Target, a DUF6189 family protein from Actinomycetes (possibly one domain of it): MEIRELAELTGRVIDRVVPRLEARGSAARYAESIRGANRAGEWQIALESLVGVLADEGIAVTADDHRDLTRLFDHFARSRSADVRSRAELGRSDLDKVVVS

Starting antibody Fv: VH: DVQLQESGPSLVKPSQTLSLTCSVTGDSITIGIWSWIRKFPGNRLEYMGYVNYNGDTVYNPSLKSRISITRDTSKNQYYLDLNSVTTEDTATYYCANLADGYWGQGTLVTVSA VL: DIVLTQSPATLSVTPGNSVSLSCRASQSVRKFLHWYQQKSHESPRLLIKYADRLASGIPSRFRGRGRGTRFRLSINSVETEDFGMYFCQQDHGLRRTFGGGTKLEIK

Here is the predicted structure of the unmutated complex.
């Protein structure tokens, strides 16, 4: 996955999914932090935060969003950086707990 | 083996710019995130900011108007500039790659008239 | 910014006894919480990564646990070489932060 495609897919997923956090009182406070990380080009951090909140709060996503998130974490899992791969493993574990509706 | 080493002046006068160099060997600064951290008297650590693989920077908001982190990829070095220093900036300064656990040995910078 | 609050500020212990250090985050950092040791005149040393993963070369008497906003570092049977400063650090948010530290000293 090229850097431009990574940025575009991440942005689309965040735009579709973060509103679900904003609709939940206890989860809404993470929305700006996630959007801020995305704007700064810290896409892995933004996505880790997103799936963590989705899993902890039991917030469902569509099958399409779950598929796009899976594709993004699979990209990080193939990184040359051992640290990026380790973080992707933790994020994927959270993503597997996210409810699909 | 990856090594980081700080270099620069140990004494800086108030109102001047503190400038430090981190020299990196054994890894390329074009990969990952390269940070500056300082330790104050009293053993408090402060994360100052970083430069990433694209040359983009993120700074601690408390330093935002005074800090600049830059790099020279041809020398495999990155730099800290801290403007308008006061005695409260006296600290040991570290360069670090926190993801992989690499730290320089630290350099004490004293700000005194 | 995510504030990390460490407690206690100072912990006095007789060698051979066990201790536990606390780190609380102002918002969830999930598992992205790391522990460092710093002895006098040395650079910080990574002990625990991702809340509970022991770093290479670190003795098994060190144990990390926690998730979200509450984390602990345990040292079973403290040895004389363990005295010094302990810091938690997070990299879940955009801006990395450190806790204020706990000084572990001989009783």
């Amino acid at each position: 996955m090229e850097i431009r495609e990574l940025a575009e897919l991440t942005g689309r997923v965040i735009d579709r999914v973060v509103p679900r956090l904003e609709a939940r009182g206890s989860a809404a406070r993470y929305a700006e932090s996630i959007r801020g990380a995305n704007r700064a080009g810290e896409w892995q951090i933004a996505l880790e935060s997103l799936v963590g909140v989705l899993a902890d709060e039991g917030i469902a996503v569509t099958a399409d969003d779950h598929r796009d998130l899976t594709r993004l974490f699979d990209h990080f899992a193939r990184s040359r950086s051992a640290d990026v791969r380790s973080r992707a493993e933790l994020g994927r574990s959270d993503l597997d707990k996210v409810v699909v509706s | 083996d990856v090594q980081l080493q700080e270099s620069g002046p140990s004494l800086v006068k108030p109102s001047q710019t503190l400038s430090l160099t981190c020299s990196v060997t054994g890894d390329s600064i074009t990969i990952g995130i390269w940070s500056w951290i300082r330790k104050f008297p009293g053993n408090r650590l402060e994360y100052m900011g970083y430069v990433n693989y694209n040359g983009d920077t993120v700074y601690n908001p408390s330093l935002k108007s005074r800090i600049s982190i830059t790099r020279d990829t041809s020398k495999n070095q990155y730099y800290l500039d801290l403007n308008s220093v006061t005695t409260e900036d006296t600290a040991t300064y570290y360069c670090a790659n926190l993801a992989d656990g690499y730290w320089g040995q630290g350099t004490l910078v004293t700000v005194s008239a | 910014d995510i504030v990390l609050t460490q407690s206690p500020a100072t912990l006095s212990v007789t060698p051979g006894n066990s201790v536990s250090l606390s780190c609380r985050a102002s918002q969830s950092v999930r598992k992205f919480l790391h522990w460092y040791q710093q002895k006098s005149h040395e650079s910080p040393r990574l002990l625990i990564k991702y809340a509970d993963r022991l770093a290479s070369g670190i003795p098994s008497r060190f144990r990390g646990r926690g998730r979200g906003t509450r984390f602990r570092l345990s040292i079973n049977s403290v040895e004389t070489e363990d005295f010094g400063m302990y810091f938690c650090q997070q990299d879940h948010g955009l801006r990395r932060t450190f806790g204020g530290g706990t000084k572990l000293e001989i009783k």

The site is mostly helical. It runs from A40, G41 and E42 through E48, S49, G52 and D56 to a helix carrying D83, R87, E89, L90 and D94. Antibody residues take the prefix H: (heavy) or L: (light) and are numbered sequentially along each chain; target residues have no prefix. Every structure and outcome here is computed rather than measured.

## Step 1: H:53 and L:50

What happens with Y to S at position H:53, which grazes G41 and W43, and Y to F at L:50, which hydrogen-bonds to D83 and lies against R87 and L90?

The pair comes out ahead in the prediction and becomes the best design so far. H:S53 has no steady contact, while L:F50 covers S86, R87 and L90. E42 gains a hydrogen bond from H:N52 and loses its salt bridge to L:R96. The bond from L:50 to D83 seems dispensable, though neither mutation can be credited alone.

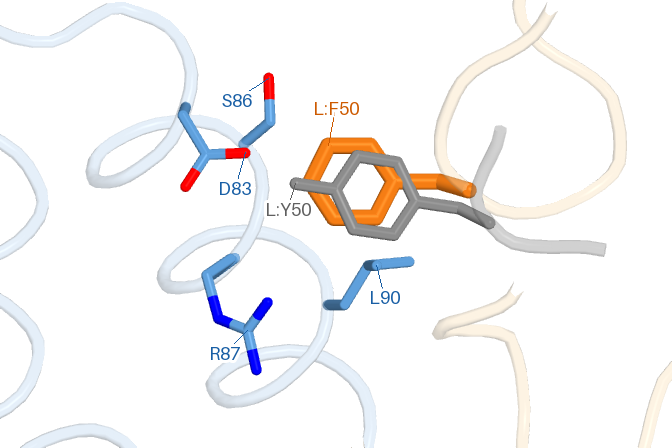
Y to F at L:50 beside D83, S86, R87 and L90, with the old side chain gray, the new one orange and target residues blue. In every panel, a dashed line is a polar contact in that particular model; the discussion ignores those that don't recur across predictions.

## Step 2: H:54 and L:50

H:N54 rests on W43, and L:F50 on S86, R87 and L90. How do N to D at position H:54 and F to Y at L:50 fare?

They come out far behind in the prediction. L:Y50 regains its bond to D83, but H:D54 hardly reaches W43, H:N52 releases E42 and L:L94 leaves A40. An added negative charge near E42 may be unwelcome.

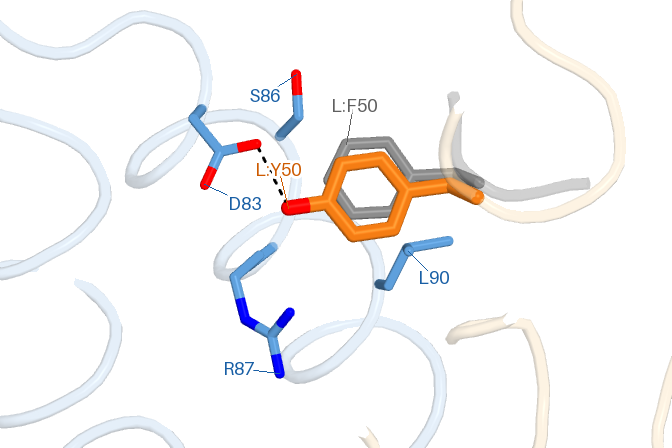
F to Y at L:50, with D83, S86, R87 and L90.

## Step 3: H:31 and L:50

What about I to V at position H:31, which brushes R80, with F to W at L:50, over S86, R87 and L90?

The prediction puts this variant well behind. H:V31 only skims R80 and S81. L:W50 extends to D83, but L:R53 loses its salt bridge with E89, so the larger ring may disturb its neighbor.

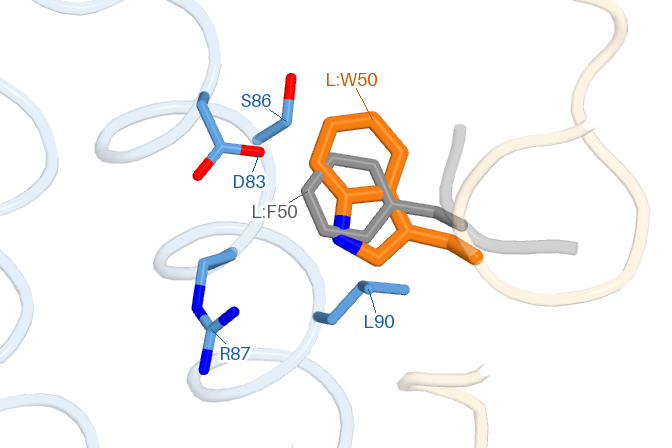
F to W at L:50, with D83, S86, R87 and L90.

## Step 4: H:56 and L:91

H:D56 lightly touches A40 and G41, while L:D91 holds R87 by a salt bridge and a backbone hydrogen bond. What follows from D to S at position H:56 and D to E at L:91?

The design drops far behind in the prediction. H:S56 stays peripheral. L:E91 keeps the salt bridge but loses the backbone bond, and its longer side chain brings negative charge near D83, a likely source of repulsion.

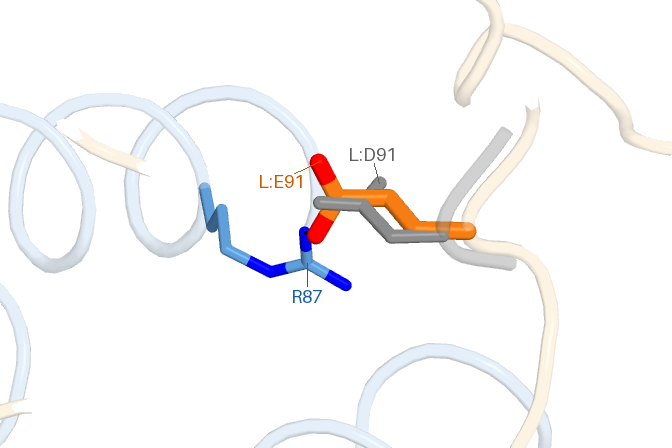
D to E at L:91, with R87.

## Step 5: L:50 and L:93

How does the design respond to F to L at position L:50, against S86, R87 and L90, and G to R at L:93, just within reach of I45?

It comes out far behind, and the prediction cannot place it reliably on the target. With no contacts to read, one guess is that arginine crowds a loop position suited to tiny, flexible glycine.

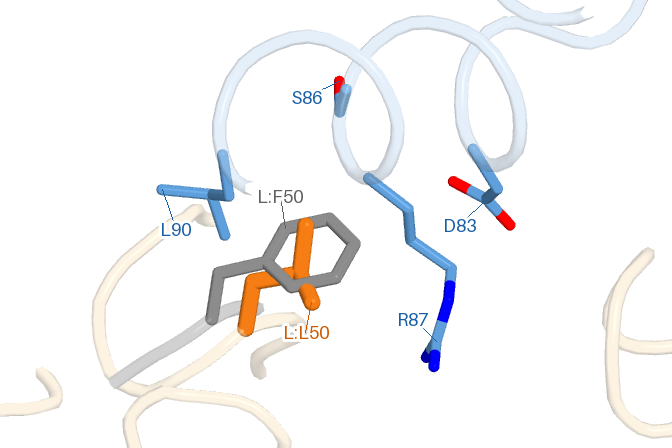
F to L at L:50, with D83, S86, R87 and L90.

## Step 6: H:54 and L:94

H:N54 meets W43, and L:L94 lies against A37, A40 and E42. What comes of N to V at position H:54 and L to K at L:94?

This pair trails by a wide margin in the prediction, with no dependable binding position. Lysine could in principle pair with E42, but its charge may suit the nonpolar alanines poorly.

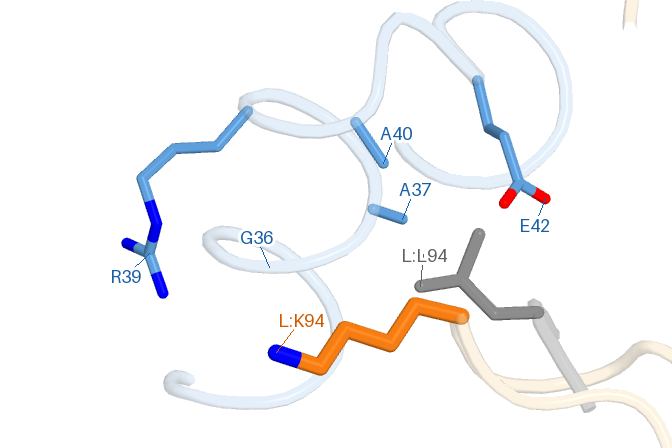
L to K at L:94, with A37, A40 and E42.

## Step 7: H:99 and L:53

What of A to H at position H:99, against D83, with R to W at L:53, which hydrogen-bonds to S86 and pairs with E89?

The result is far behind in the prediction, and the arrangement of the complex is uncertain. Tryptophan cannot form the salt bridge, and histidine may be too large beside D83.

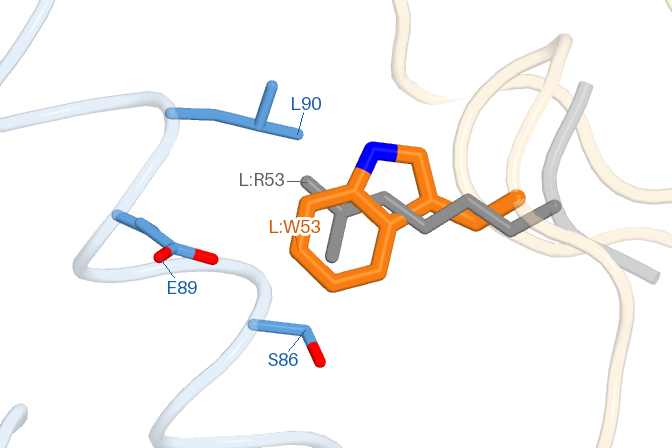
R to W at L:53, with S86, E89 and L90.

## Step 8: L:30 and L:93

L:R30 lies over G52 and forms a salt bridge with D56; L:G93 grazes I45. Where do R to Y at position L:30 and G to M at L:93 lead?

They land far behind in the prediction, without a trustworthy model of the complex. Losing the charge facing D56 could be responsible, as could adding bulk at L:93.

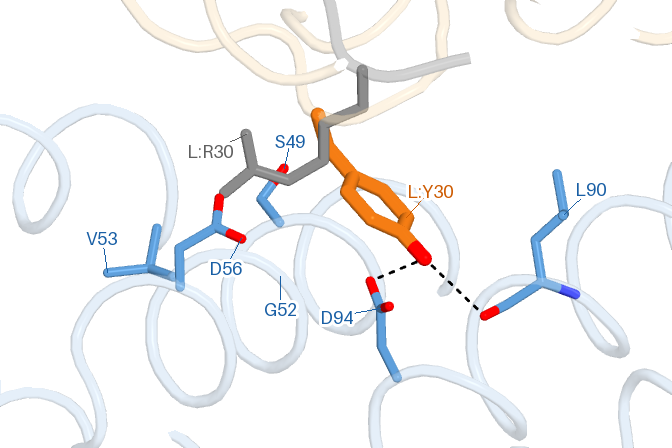
R to Y at L:30, with G52, D56 and D94.

## Step 9: H:99 and L:50

How about A to S at position H:99, touching D83, and F to L at L:50, touching S86, R87 and L90?

The variant comes out a long way behind in the prediction. Yet H:S99 adds a hydrogen bond to D83 and L:L50 keeps the same partners, so the contacts do not explain the drop.

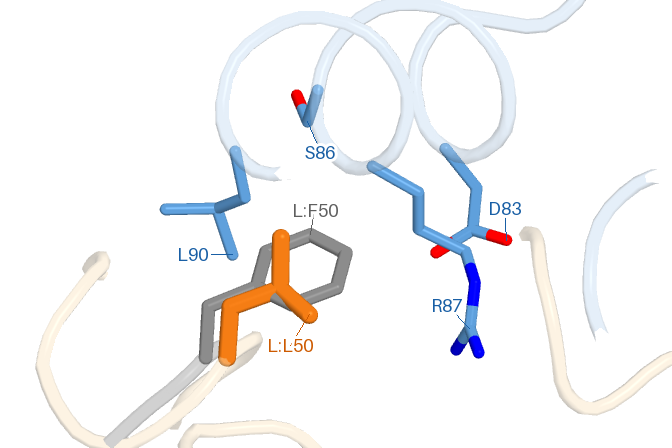
F to L at L:50, with D83, S86, R87 and L90.

## Step 10: L:30 and L:31

L:R30 contacts G52 and D56, while L:K31 only brushes L90. What do R to Q at position L:30 and K to I at L:31 do?

They leave the design far behind in the prediction, with its placement unresolved. Both remove positive charge near the acidic D56 and D94, which probably weakens the attraction.

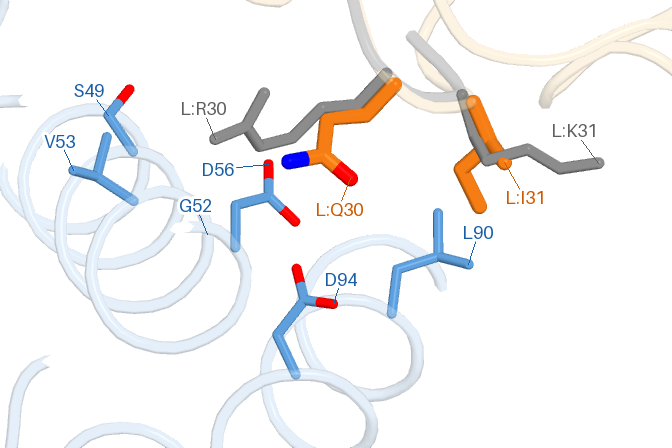
R to Q at L:30 and K to I at L:31, laid onto the earlier design's pose near G52, D56, L90 and D94.

## Step 11: H:54 and L:92

What happens with N to W at position H:54, resting on W43, and H to Y at L:92, skimming S49?

This variant comes out ahead in the prediction and is carried forward as the best design so far. H:W54 spreads across I3, G41 and W43 and hydrogen-bonds to the G41 backbone. L:Y92 settles against S49, and L:K31 against L90. The larger rings probably cover surface that was left open, though their shares cannot be separated.

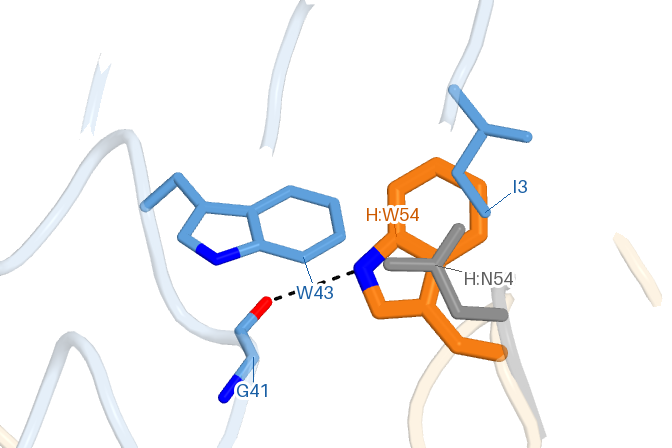
N to W at H:54, with I3, G41 and W43.

## Step 12: H:54 and L:30

H:W54 covers I3, G41 and W43, and L:R30 now reaches D94 as well as G52 and D56. How do W to Y at position H:54 and R to L at L:30 compare?

The prediction places them behind. H:Y54 keeps I3 and W43 but loses G41, while L:L30 keeps G52 without the salt bridges. Contacts shift elsewhere too: H:I31 gains R80 and S81, and L:K31 and L:F32 leave L90. The lost polar bonds plausibly outweigh the gains.

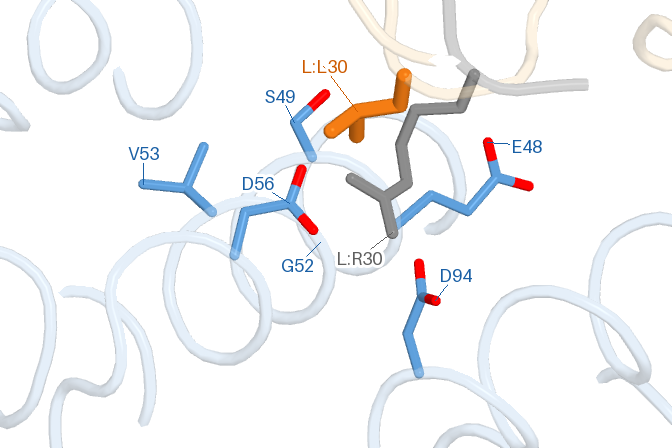
R to L at L:30, with G52, D56 and D94.

## Step 13: L:53 and L:96

What results from R to N at position L:53, bonded to S86 and E89, and R to L at L:96, in faint contact with I45?

The design falls far behind in the prediction, and no reliable placement emerges. Asparagine is short and neutral, so it likely cannot stand in for arginine at E89, though L:96 may also matter.

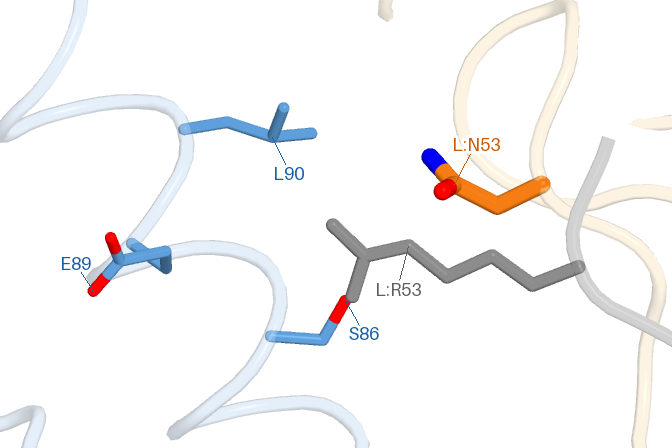
R to N at L:53, with S86, E89 and L90.

## Step 14: H:33 and H:52

H:I33 grazes E42, and H:N52 hydrogen-bonds to it. What is the effect of I to D at position H:33 and N to L at H:52?

Together they come out behind in the prediction. H:D33 puts a like charge beside E42, and H:L52 loses the hydrogen bond. L:R96 recovers its salt bridge with E42, apparently too little to compensate, while L:R53 loses its bond to S86.

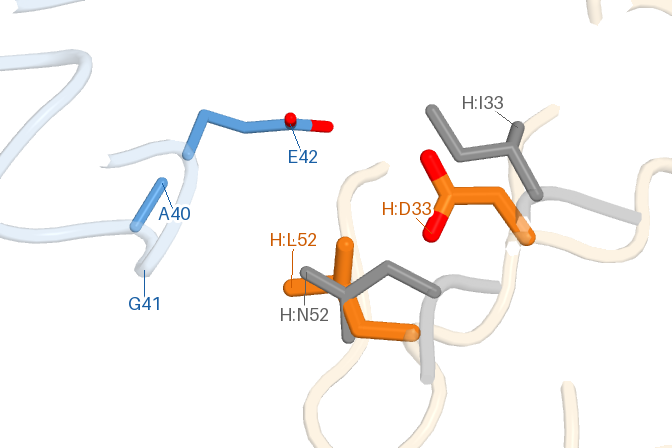
N to L at H:52 and I to D at H:33, with A40, G41 and E42.

## Step 15: H:50 and L:94

What about Y to D at position H:50, which lies against E42 and hydrogen-bonds to it, with L to I at L:94, touching A37 and E42?

The prediction has this pair far behind, with no convincing complex. Replacing a hydrogen-bond donor with an acid beside E42 is the likelier cause, although isoleucine's different branching could contribute.

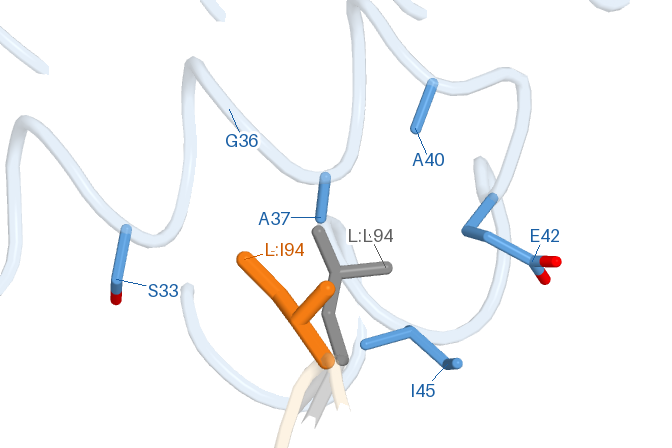
L to I at L:94, laid onto the earlier design's pose near A37, A40 and E42.

## Step 16: H:52 and L:96

H:N52 hydrogen-bonds to E42, and L:R96 brushes I45. How do N to T at position H:52 and R to H at L:96 turn out?

They finish well behind in the prediction. H:T52 touches E42 without bonding to it, and L:H96 still just reaches I45. The missing bond and the reduced positive charge near E42 may both count.

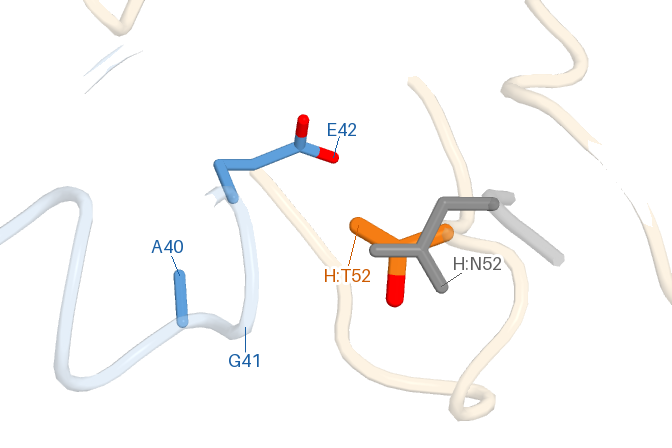
N to T at H:52, with A40, G41 and E42.

## Step 17: H:52 and L:91

What follows from N to D at position H:52, bonded to E42, and D to N at L:91, paired with R87?

The variant comes out far behind in the prediction, its position on the target in doubt. Shapes change little, so charge is the likely reason: an acid replaces E42's partner, and R87 loses its counter-charge.

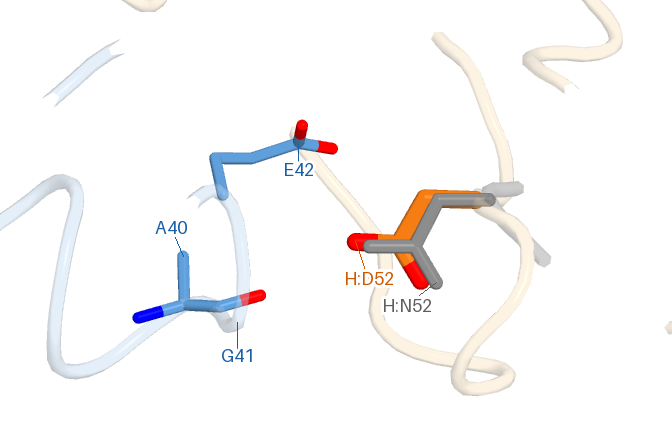
N to D at H:52, laid onto the earlier design's pose near A40, G41 and E42.

## What this target wants

The best design overall comes from step 11 and carries H:S53, H:W54, L:F50 and L:Y92. It comes out far ahead of the start in the prediction, with a confidently modelled interface.

Final sequence: VH: DVQLQESGPSLVKPSQTLSLTCSVTGDSITIGIWSWIRKFPGNRLEYMGYVNSWGDTVYNPSLKSRISITRDTSKNQYYLDLNSVTTEDTATYYCANLADGYWGQGTLVTVSA VL: DIVLTQSPATLSVTPGNSVSLSCRASQSVRKFLHWYQQKSHESPRLLIKFADRLASGIPSRFRGRGRGTRFRLSINSVETEDFGMYFCQQDYGLRRTFGGGTKLEIK

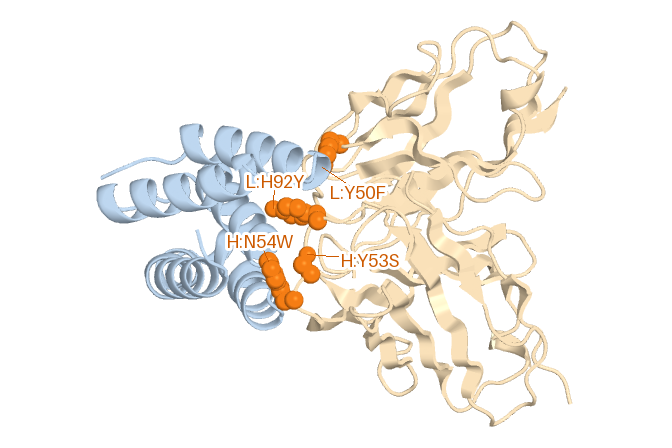
The whole final complex, with the target pale blue, the antibody pale orange and side chains that differ from the start as orange spheres.

Because mutations came in pairs, preferences at single positions are inferences. The predictions favor matching the target's charges: L:R30 facing D56 and D94, L:R53 facing E89, framework L:K49 facing D83, and the short acid L:D91 holding R87. At E42 they favor the neutral hydrogen-bond donors H:Y50 and H:N52.

Around these polar contacts they favor aromatic cover: tryptophan at H:54 over I3, G41 and W43, phenylalanine at L:32 and L:50 over R87 and L90, and tyrosine at L:92 against S49. Leucine at L:94 supplies nonpolar contact with A37.

The predictions argue against adding acids near E42, removing positive charge from L:30, L:53 or L:96, lengthening L:D91, and enlarging L:G93 or H:A99.